# Nanobody design against hydroxymyristoyl-ACP dehydratase

The target is hydroxymyristoyl-ACP dehydratase from Pseudomonadota.

Target sequence: MDDASCGSFLIAADHPCLPGHFPGRPVVPGVVLLDEALALLFATRPGARLGSLRSVRFRLPVLPGQRVEVRQRSGEGAAVQLACRHDDETVLTASVILA

Starting nanobody, numbered sequentially along the chain: DVQLVESGGGLVQAGGSLRLSCAASGFTFSSSYMYWGRQAPGKGREWVSGINGDGSKTAYASSVKGRFTISRDNAKNTLYLQMNNLKPEDTALYYCVKADANLFPFGEGQETDIYWGQGTQVTVSS

Predicted structure:
């Protein structure tokens, strides 16, 4: 099983897409993680277009300031398997269906 | 088939207003979490706002809070985004998003499929 790094990202505590009044410890919303991960994936695939996401699973929370590594693996047909990790633990997985 | 069709985009001067619509079909609209996202030229995707199935809970990115209002009409299977006090940095392709689970909090342990519409262009001139 071959997979490849798409790079990594970090969400700063002052990120404009984070909620502005989240008392206690802020957690990076799943939609923000997905947006950043997809940006890295599509940077490796010029001309590809997002169709849909399937089987999106949020495994562990990510806090602002934590670096997230994004990896891809080819699936069947137009599918790409996406995995996001922090400190070698999987935080998010998805099947990305290209258009 | 899930279908999401956005409309209401256009060219508007800074300080102006627009109302976006997203017509939904192919699923039970009233039980789905819905979101607006946007993508500016040369930039990544950015979530904007989200709303739960019955419309009782909403969330906004800090960049748009106080200026944008998300709403839904479940009888018409339509999602809306009212955008006021528009700024040039709001220029983007705006798309609606359907999910089976709440994506705004982390959503640990949840599994969902996610669908996007094709988007409607909003251009804010200075």
């Amino acid at each position: 099983m071959d997979d490849a790094s798409c790079g990594s990202f970090l969400i700063a505590a002052d990120h404009p897409c984070l909620p502005g009044h989240f008392p206690g410890r802020p957690v990076v919303p799943g939609v923000v993680l997905l947006d950043e991960a997809l940006a890295l994936l599509f940077a490796t695939r010029p001309g590809a277009r997002l169709g849909s996401l399937r089987s999106v699973r949020f495994r562990l929370p990510v806090l602002p300031g934590q670096r997230v590594e994004v990896r891809q693996r080819s699936g069947e047909g137009a599918a790409v398997q996406l995995a996001c990790r922090h400190d070698d633990e999987t935080v998010l997985t998805a099947s990305v269906i290209l258009a | 088939d899930v279908q999401l069709v956005e409309s209401g985009g256009g060219l508007v001067q800074a300080g102006g207003s627009l109302r976006l619509s997203c017509a939904a079909s192919g699923f039970t609209f009233s039980s789905s979490y819905m979101y607006w996202g946007r993508q500016a030229p040369g930039k990544g995707r950015e979530w904007v706002s989200g709303i739960n199935g019955d419309g009782s809970k909403t969330a906004y990115a800090s960049s748009v809070k106080g200026r944008f209002t998300i709403s839904r009409d479940n009888a018409k299977n339509t999602l809306y985004l009212q955008m006021n006090n528009l700024k040039p940095e709001d220029t983007a392709l705006y798309y609606c998003v359907k999910a089976d689970a709440n994506l705004f909090p982390f959503g640990e342990g949840q599994e969902t499929d996610i669908y996007w519409g094709q988007g409607t262009q909003v251009t804010v001139s200075s």

All structures and effects on binding here are computed predictions, not measurements.

## Trial 1

The starting nanobody is the first template, and F104M/F106K/T112S changes its CDR3 loop. F104 rests on target P19, F106 lies against target F58, R59, L60 and P61, and T112 forms backbone hydrogen bonds with target S55 and V56.

The variant is a far poorer predicted binder, with no reliable placement on the target. Lysine may suit this largely nonpolar patch badly, particularly beside the positive target R59.

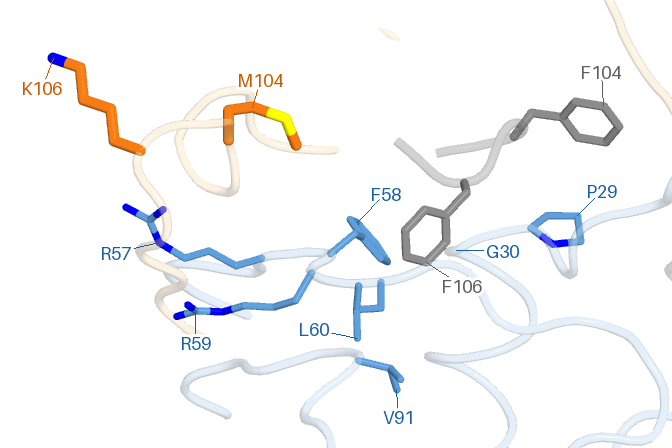
F106K and F104M on the template's pose near target P29, G30 and R57–L60, with old side chains gray, new ones orange and target residues blue. In every panel, a dashed line is a polar contact in that particular model; only those that persist from model to model count as bonds in the text.

## Trial 2

F106D/D113E/Y115V replaces the ring on target F58–P61 and two neighbors of target R54. D113 forms a salt bridge with that arginine, while Y115 hydrogen-bonds to it and also touches target S52.

The design ranks much lower, and its position is uncertain. Removing two aromatic rings probably sacrifices considerable packing.

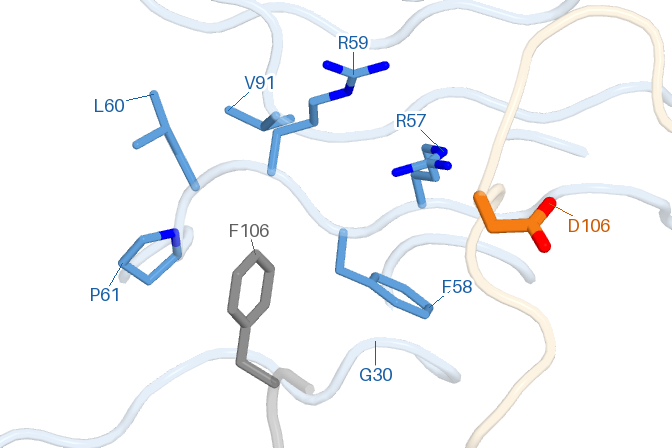
F106D on the template's pose, beside target G30 and R57–P61.

## Trial 3

In L103M/D113S/Y115S, the outgoing leucine sits against target V31 and F58, and the aspartate and tyrosine both engage target R54.

The set is predicted to be strongly deleterious, leaving no dependable bound model. Two short serines would likely cover little of target R54.

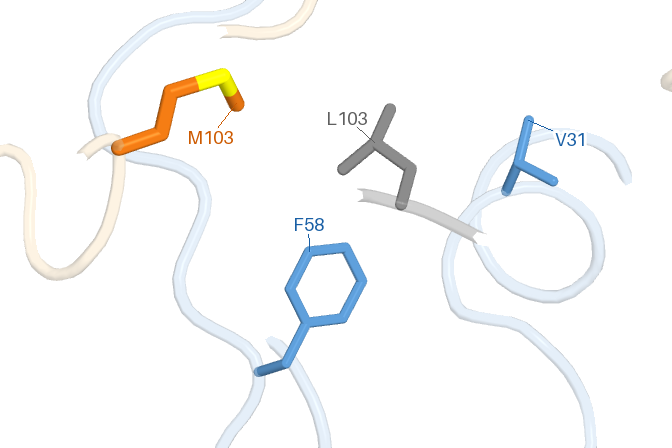
L103M on the template's pose, with target V31 and F58.

## Trial 4

F106Y/G109S/D113V alters the ring over target F58–P61, a glycine whose backbone hydrogen-bonds to target F58, and the salt-bridge partner of target R54.

It comes out far behind in the prediction and finds no settled position. Serine may restrict a backbone shape that glycine allows, and valine cannot pair with arginine's charge.

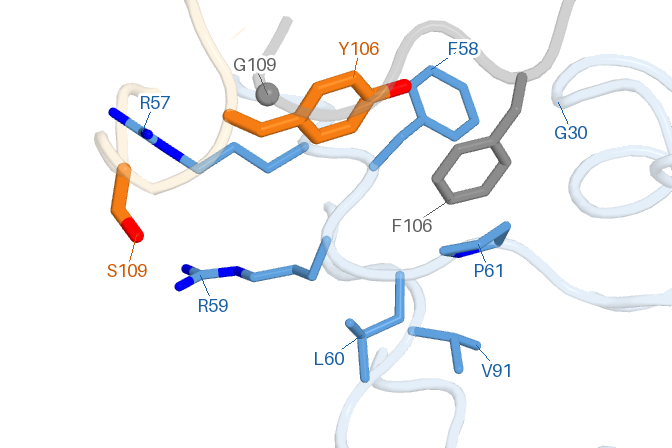
F106Y and G109S on the template's pose, near target G30 and R57–P61.

## Trial 5

F106N/E111D/T112Y changes the same ring and two residues further along CDR3. E111 hydrogen-bonds to target S55 and forms a salt bridge with target R57, while T112 pairs with the backbone of target S55 and V56.

Predicted binding is much poorer, and the complex is unresolved. Asparagine offers little nonpolar surface, and tyrosine could crowd the paired backbones.

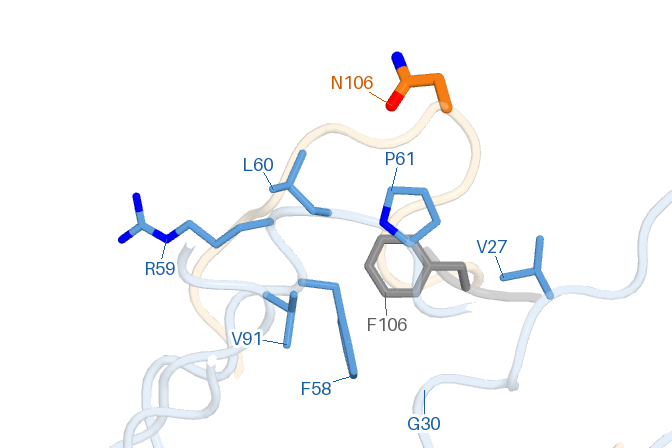
F106N on the template's pose, with target V27, G30 and F58–P61.

## Trial 6

F106M/E108P/G109N centers on target F58–P61. F106 covers that stretch, E108 only grazes it, and G109 bonds to the backbone of target F58.

The variant ranks lower, with no trustworthy bound arrangement. Proline next to a lost glycine may limit how the loop can turn.

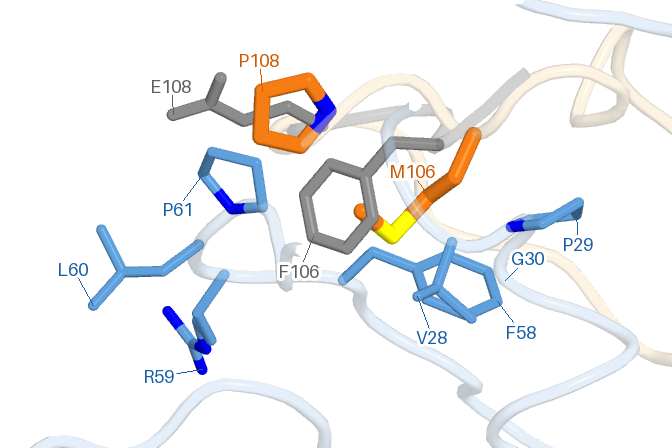
F106M and E108P near target V28–G30 and F58–P61.

## Trial 7

F106Y/E108K/Q110A changes the ring on target F58–P61, the glutamate at that patch's fringe, and a glutamine that shares a backbone hydrogen bond with target F58.

The design falls far behind in the prediction and cannot be placed reliably. The old contacts offer no clear explanation, since the ring remains and alanine can still make backbone bonds.

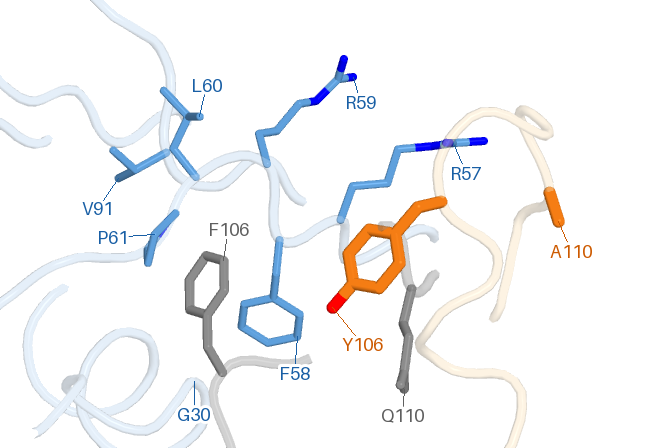
F106Y and Q110A on the template's pose, beside target G30 and R57–P61.

## Trial 8

F104M/E111L/Y115Q replaces residues touching target P19, target S55 and R57, and target S52 and R54, respectively.

This is a much poorer predicted binder whose location is unclear. Leucine cannot hydrogen-bond through its side chain to target R57, and glutamine lacks a ring to lay against target R54; either may matter.

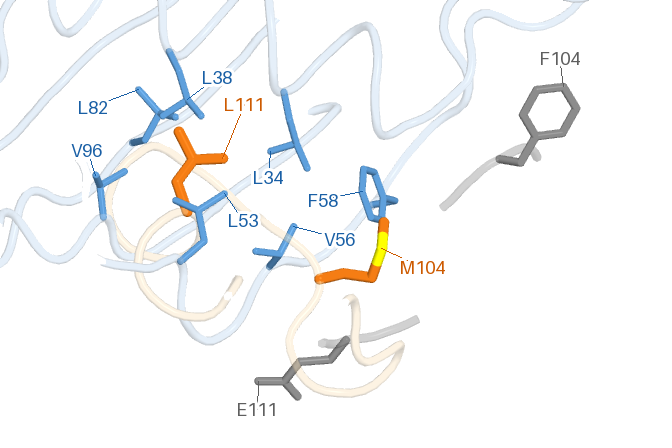
E111L and F104M on the template's pose, with target L34, L38, L53, V56 and F58.

## Trial 9

L103N/G109E/Y115S changes the leucine against target V31 and F58, the glycine bonded to target F58, and the tyrosine over target S52 and R54.

The changes are predicted to be highly deleterious, and no convincing complex emerges. Polar asparagine is plausibly a poor match for two hydrophobic neighbors, though the lost glycine and ring could also contribute.

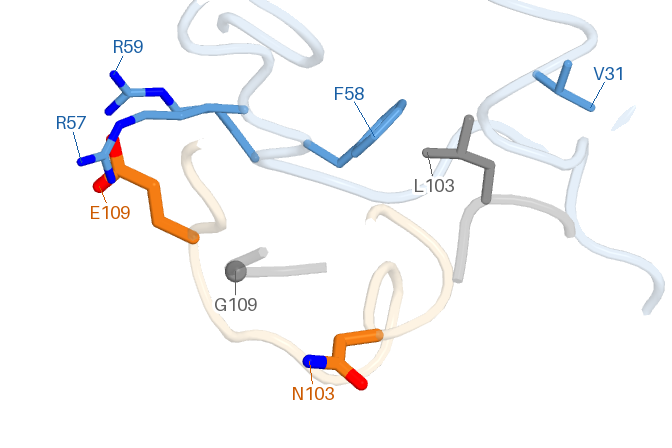
L103N and G109E on the template's pose, near target V31 and R57–R59.

## Trial 10

F106Y/T112D/Y115I acts at the ring on target F58–P61, the threonine paired with target S55 and V56, and the tyrosine on target S52 and R54.

It ranks far lower, without a reliable docking position. Aspartate generally favors extended strands less than threonine does, which might weaken the backbone pairing.

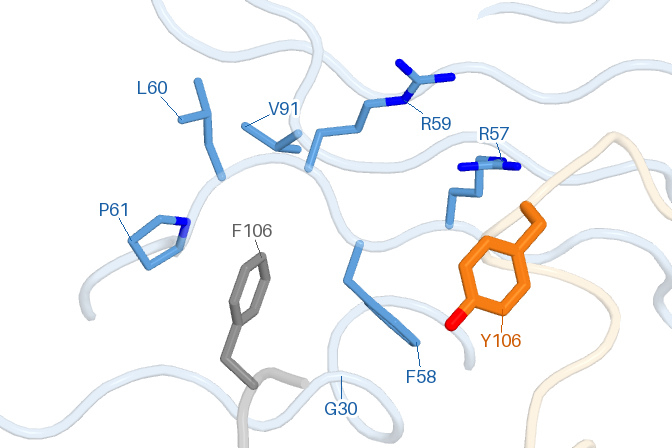
F106Y on the template's pose, with target G30, R57–P61 and V91.

## Trial 11

In F106Y/Q110S/Y115L, F106 and Q110 both start in contact with target F58, through side chain and backbone respectively. Y115 meets target S52 and R54.

The variant comes out behind in the prediction, its placement again in doubt. Leucine may be an inadequate substitute for a flat ring against arginine.

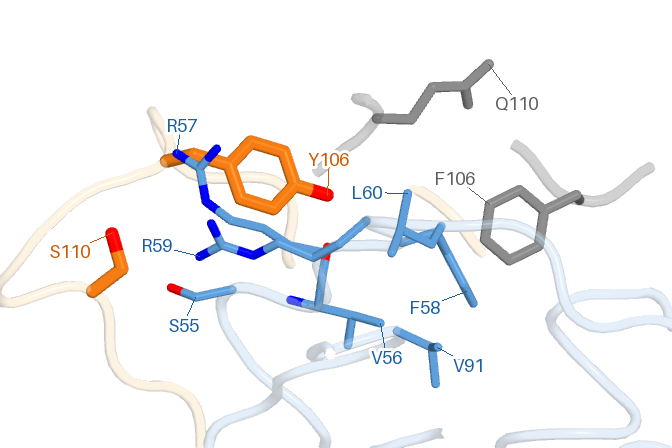
F106Y and Q110S on the template's pose, beside target S55–L60 and V91.

## Trial 12

F104M/P105G/F106Y changes three consecutive CDR3 residues. F104 rests on target P19, P105 brushes target G30, and F106 covers target F58–P61.

The result is a far better predicted binder and becomes the template. M104 touches target P29 as well as P19. Y106 keeps the old packing, adds target V27, and hydrogen-bonds to the backbone of target R59, L60 and V91. Framework W47 also reaches target P19.

G105 itself makes little contact. Both F104M and F106Y appeared in lower-ranked variants that kept P105, so glycine may free the loop to seat them. Those variants carried other changes too, so no single change can take the credit.

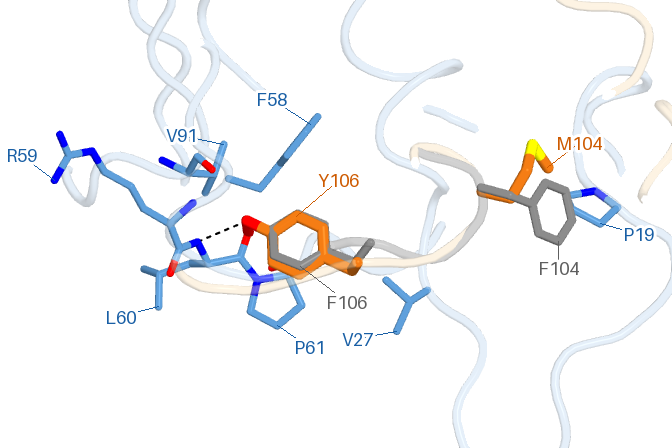
F106Y and F104M with target P19, V27, F58–P61 and V91.

## Trial 13

Next is E108K/E111Q/Y115F. In this template, E108 leans on target R59, E111 hydrogen-bonds to target S55, and Y115 lies on target S52 and R54, hydrogen-bonding to the latter.

The set is predicted to be beneficial, and all three changes carry forward. K108 only skims target F58 and R59, while Q111 stays against target S55 and hydrogen-bonds to target R57. F115 retains the packing without the hydrogen bond, suggesting that the ring matters more than its hydroxyl. The contacts do not clearly account for the gain.

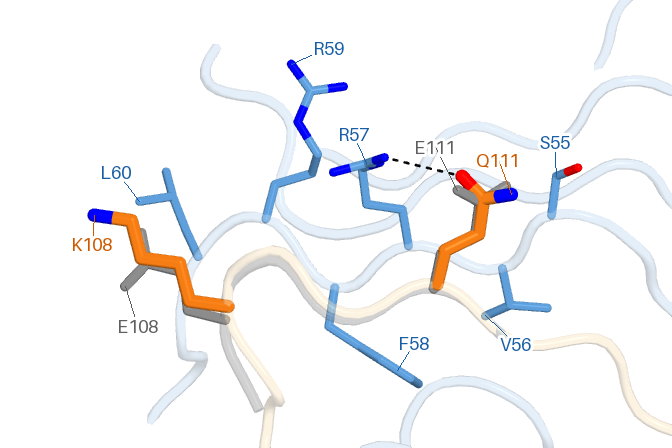
E111Q and E108K along target S55–L60.

## Trial 14

Y33F/G107N/Q111E changes a CDR1 tyrosine with no consistent target contact, a glycine grazing target F58, and the glutamine touching target S55 and R57.

The design ranks lower than the template. E111 forms a salt bridge with target R57 and a hydrogen bond with target S55, but N107 remains peripheral and M104 loses target P29. F33 has no consistent target contact either, so any effect from it is probably indirect, perhaps through support of CDR3.

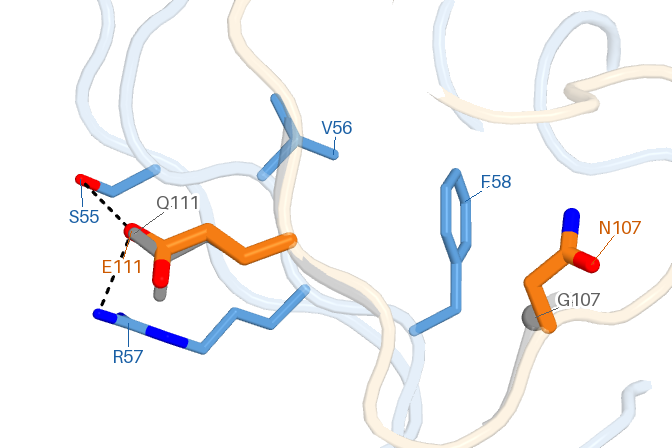
Q111E and G107N beside target S55–F58.

## Trial 15

L103T/G105Y/Q111E replaces the leucine on target V31 and F58, a glycine now bonded to the backbone of target G30, and the glutamine at target S55 and R57.

It is a far poorer predicted binder with no credible bound position. Threonine may underfill the hydrophobic site, and tyrosine may obstruct the loop's close approach to target G30.

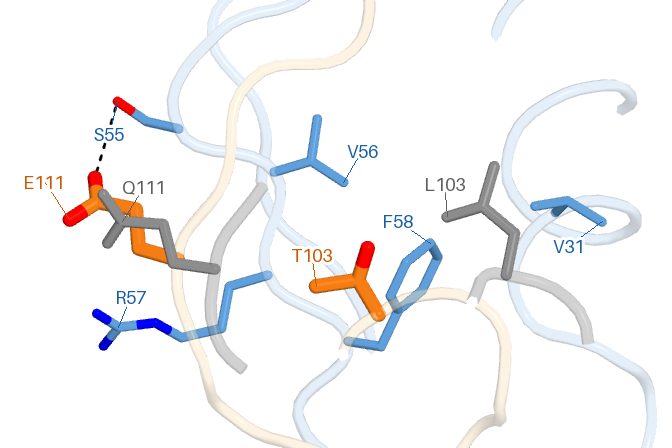
Q111E and L103T with target V31 and S55–F58.

## Trial 16

G105R/I114F/F115Y changes the glycine at target G30 and the end of CDR3. I114 pairs with the backbone of target L53 and sits against target L53 and V56, while F115 covers target S52 and R54.

The variant lands far behind in the prediction and lacks a reliable placement. Earlier templates accommodated Y115, so excess bulk at 105 or 114 is the likelier cause.

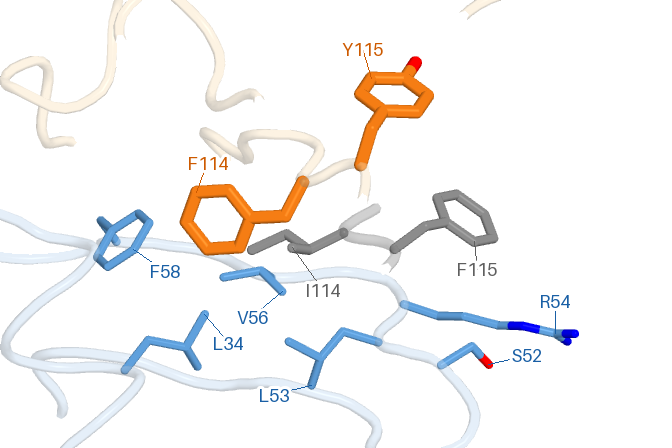
I114F and F115Y near target L34, S52–R54, V56 and F58.

## Trial 17

K108L/G109Y/Q110E spans two residues with only light contact, K108 near target F58 and R59 and Q110 near target V56–F58. Between them, G109 bonds to the backbone of target F58.

The changes are predicted to be deleterious. L108 packs against target L60 and P61, Y109 keeps the backbone bond, and E110 stays marginal. Binder D113 regains a salt bridge with target R54, but W47 loses its hydrogen bond to the target C17 backbone. The added contacts may come at the cost of loop strain or a shifted framework.

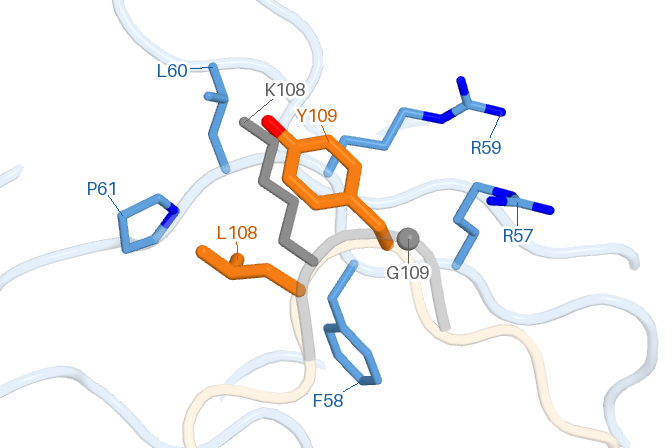
G109Y and K108L beside target R57–P61.

## Trial 18

G107T/G109S/F115P replaces two glycines, one brushing target F58 and one bonded to its backbone, along with the ring on target S52 and R54.

The design ranks much lower, and its binding position is undetermined. Proline removes the ring and may distort the backbone beside I114, while losing both glycines could stiffen the loop.

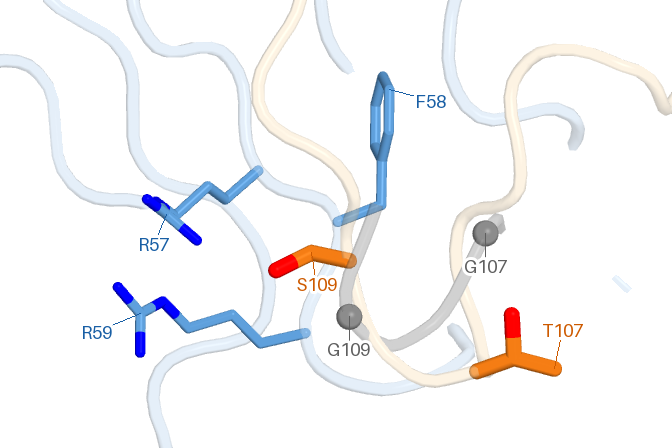
G109S and G107T near target R57–R59.

## Trial 19

A101I/G107N/Q111E changes a CDR3 alanine with no consistent target contact, the glycine grazing target F58, and the glutamine at target S55 and R57.

The variant comes out ahead in the prediction and becomes the template. I101 and N107 both pack against target F58, N107 hydrogen-bonds to the target G30 backbone, and E111 forms a salt bridge with target R57. Binder Q110 regains its backbone bond to target F58, although Y106 loses target L60 and T112 loses its bond to target S55.

G107N/Q111E ranked lower with Y33F in trial 14. The difference suggests that I101 helps enclose target F58, that keeping Y33 matters, or both.

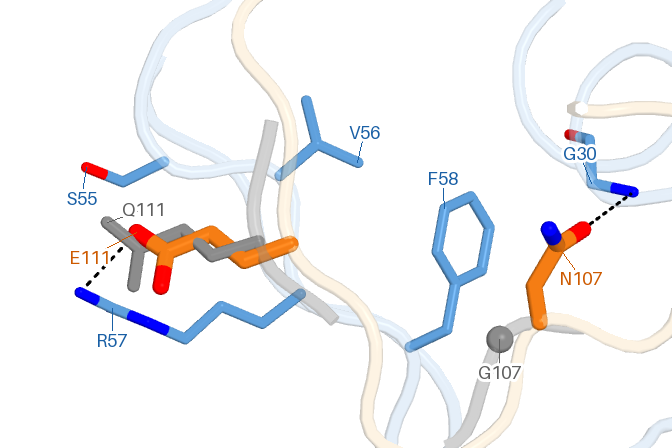
Q111E and G107N with target G30 and S55–F58.

## What the predictions favor

The trial 19 design is the best overall, a far better predicted binder than the start, with a confidently modelled interface. It carries A101I/F104M/P105G/F106Y/G107N/E108K/Y115F, and position 111 is back to glutamate.

Final sequence: DVQLVESGGGLVQAGGSLRLSCAASGFTFSSSYMYWGRQAPGKGREWVSGINGDGSKTAYASSVKGRFTISRDNAKNTLYLQMNNLKPEDTALYYCVKADINLMGYNKGQETDIFWGQGTQVTVSS

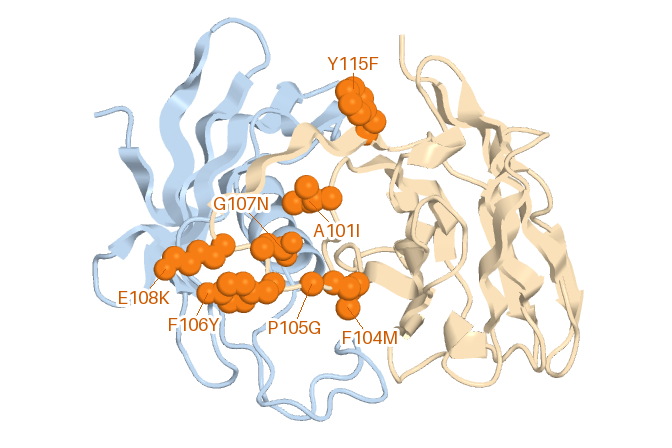
The final complex, with the target pale blue, the binder pale orange and side chains that differ from the start as orange spheres.

The predictions favor a CDR3 whose residues 109–114 run along target L53–F58, held by backbone hydrogen bonds. Binder I101, L103 and N107 gather around target F58, and I114 supplies an aliphatic side chain for target L53 and V56. M104, G105 and Y106 work as a set: a flexible nonpolar chain for target P19 and P29, a small residue near target G30, and a ring for target V27 and P61.

Target R57 appears to suit glutamate or glutamine at binder 111, and target R54 an aromatic ring at 115 alongside D113. The unchanged framework contributes too, with W47 on target C17 and V31, and W116 on target L38, L50, S52 and L53.

The predictions argue against polar replacements for L103, nonaromatic residues at 106 or 115, bulk at 105 or 114, and replacing G109, T112 or D113. Each was tried only alongside other changes, so these cautions remain inferences.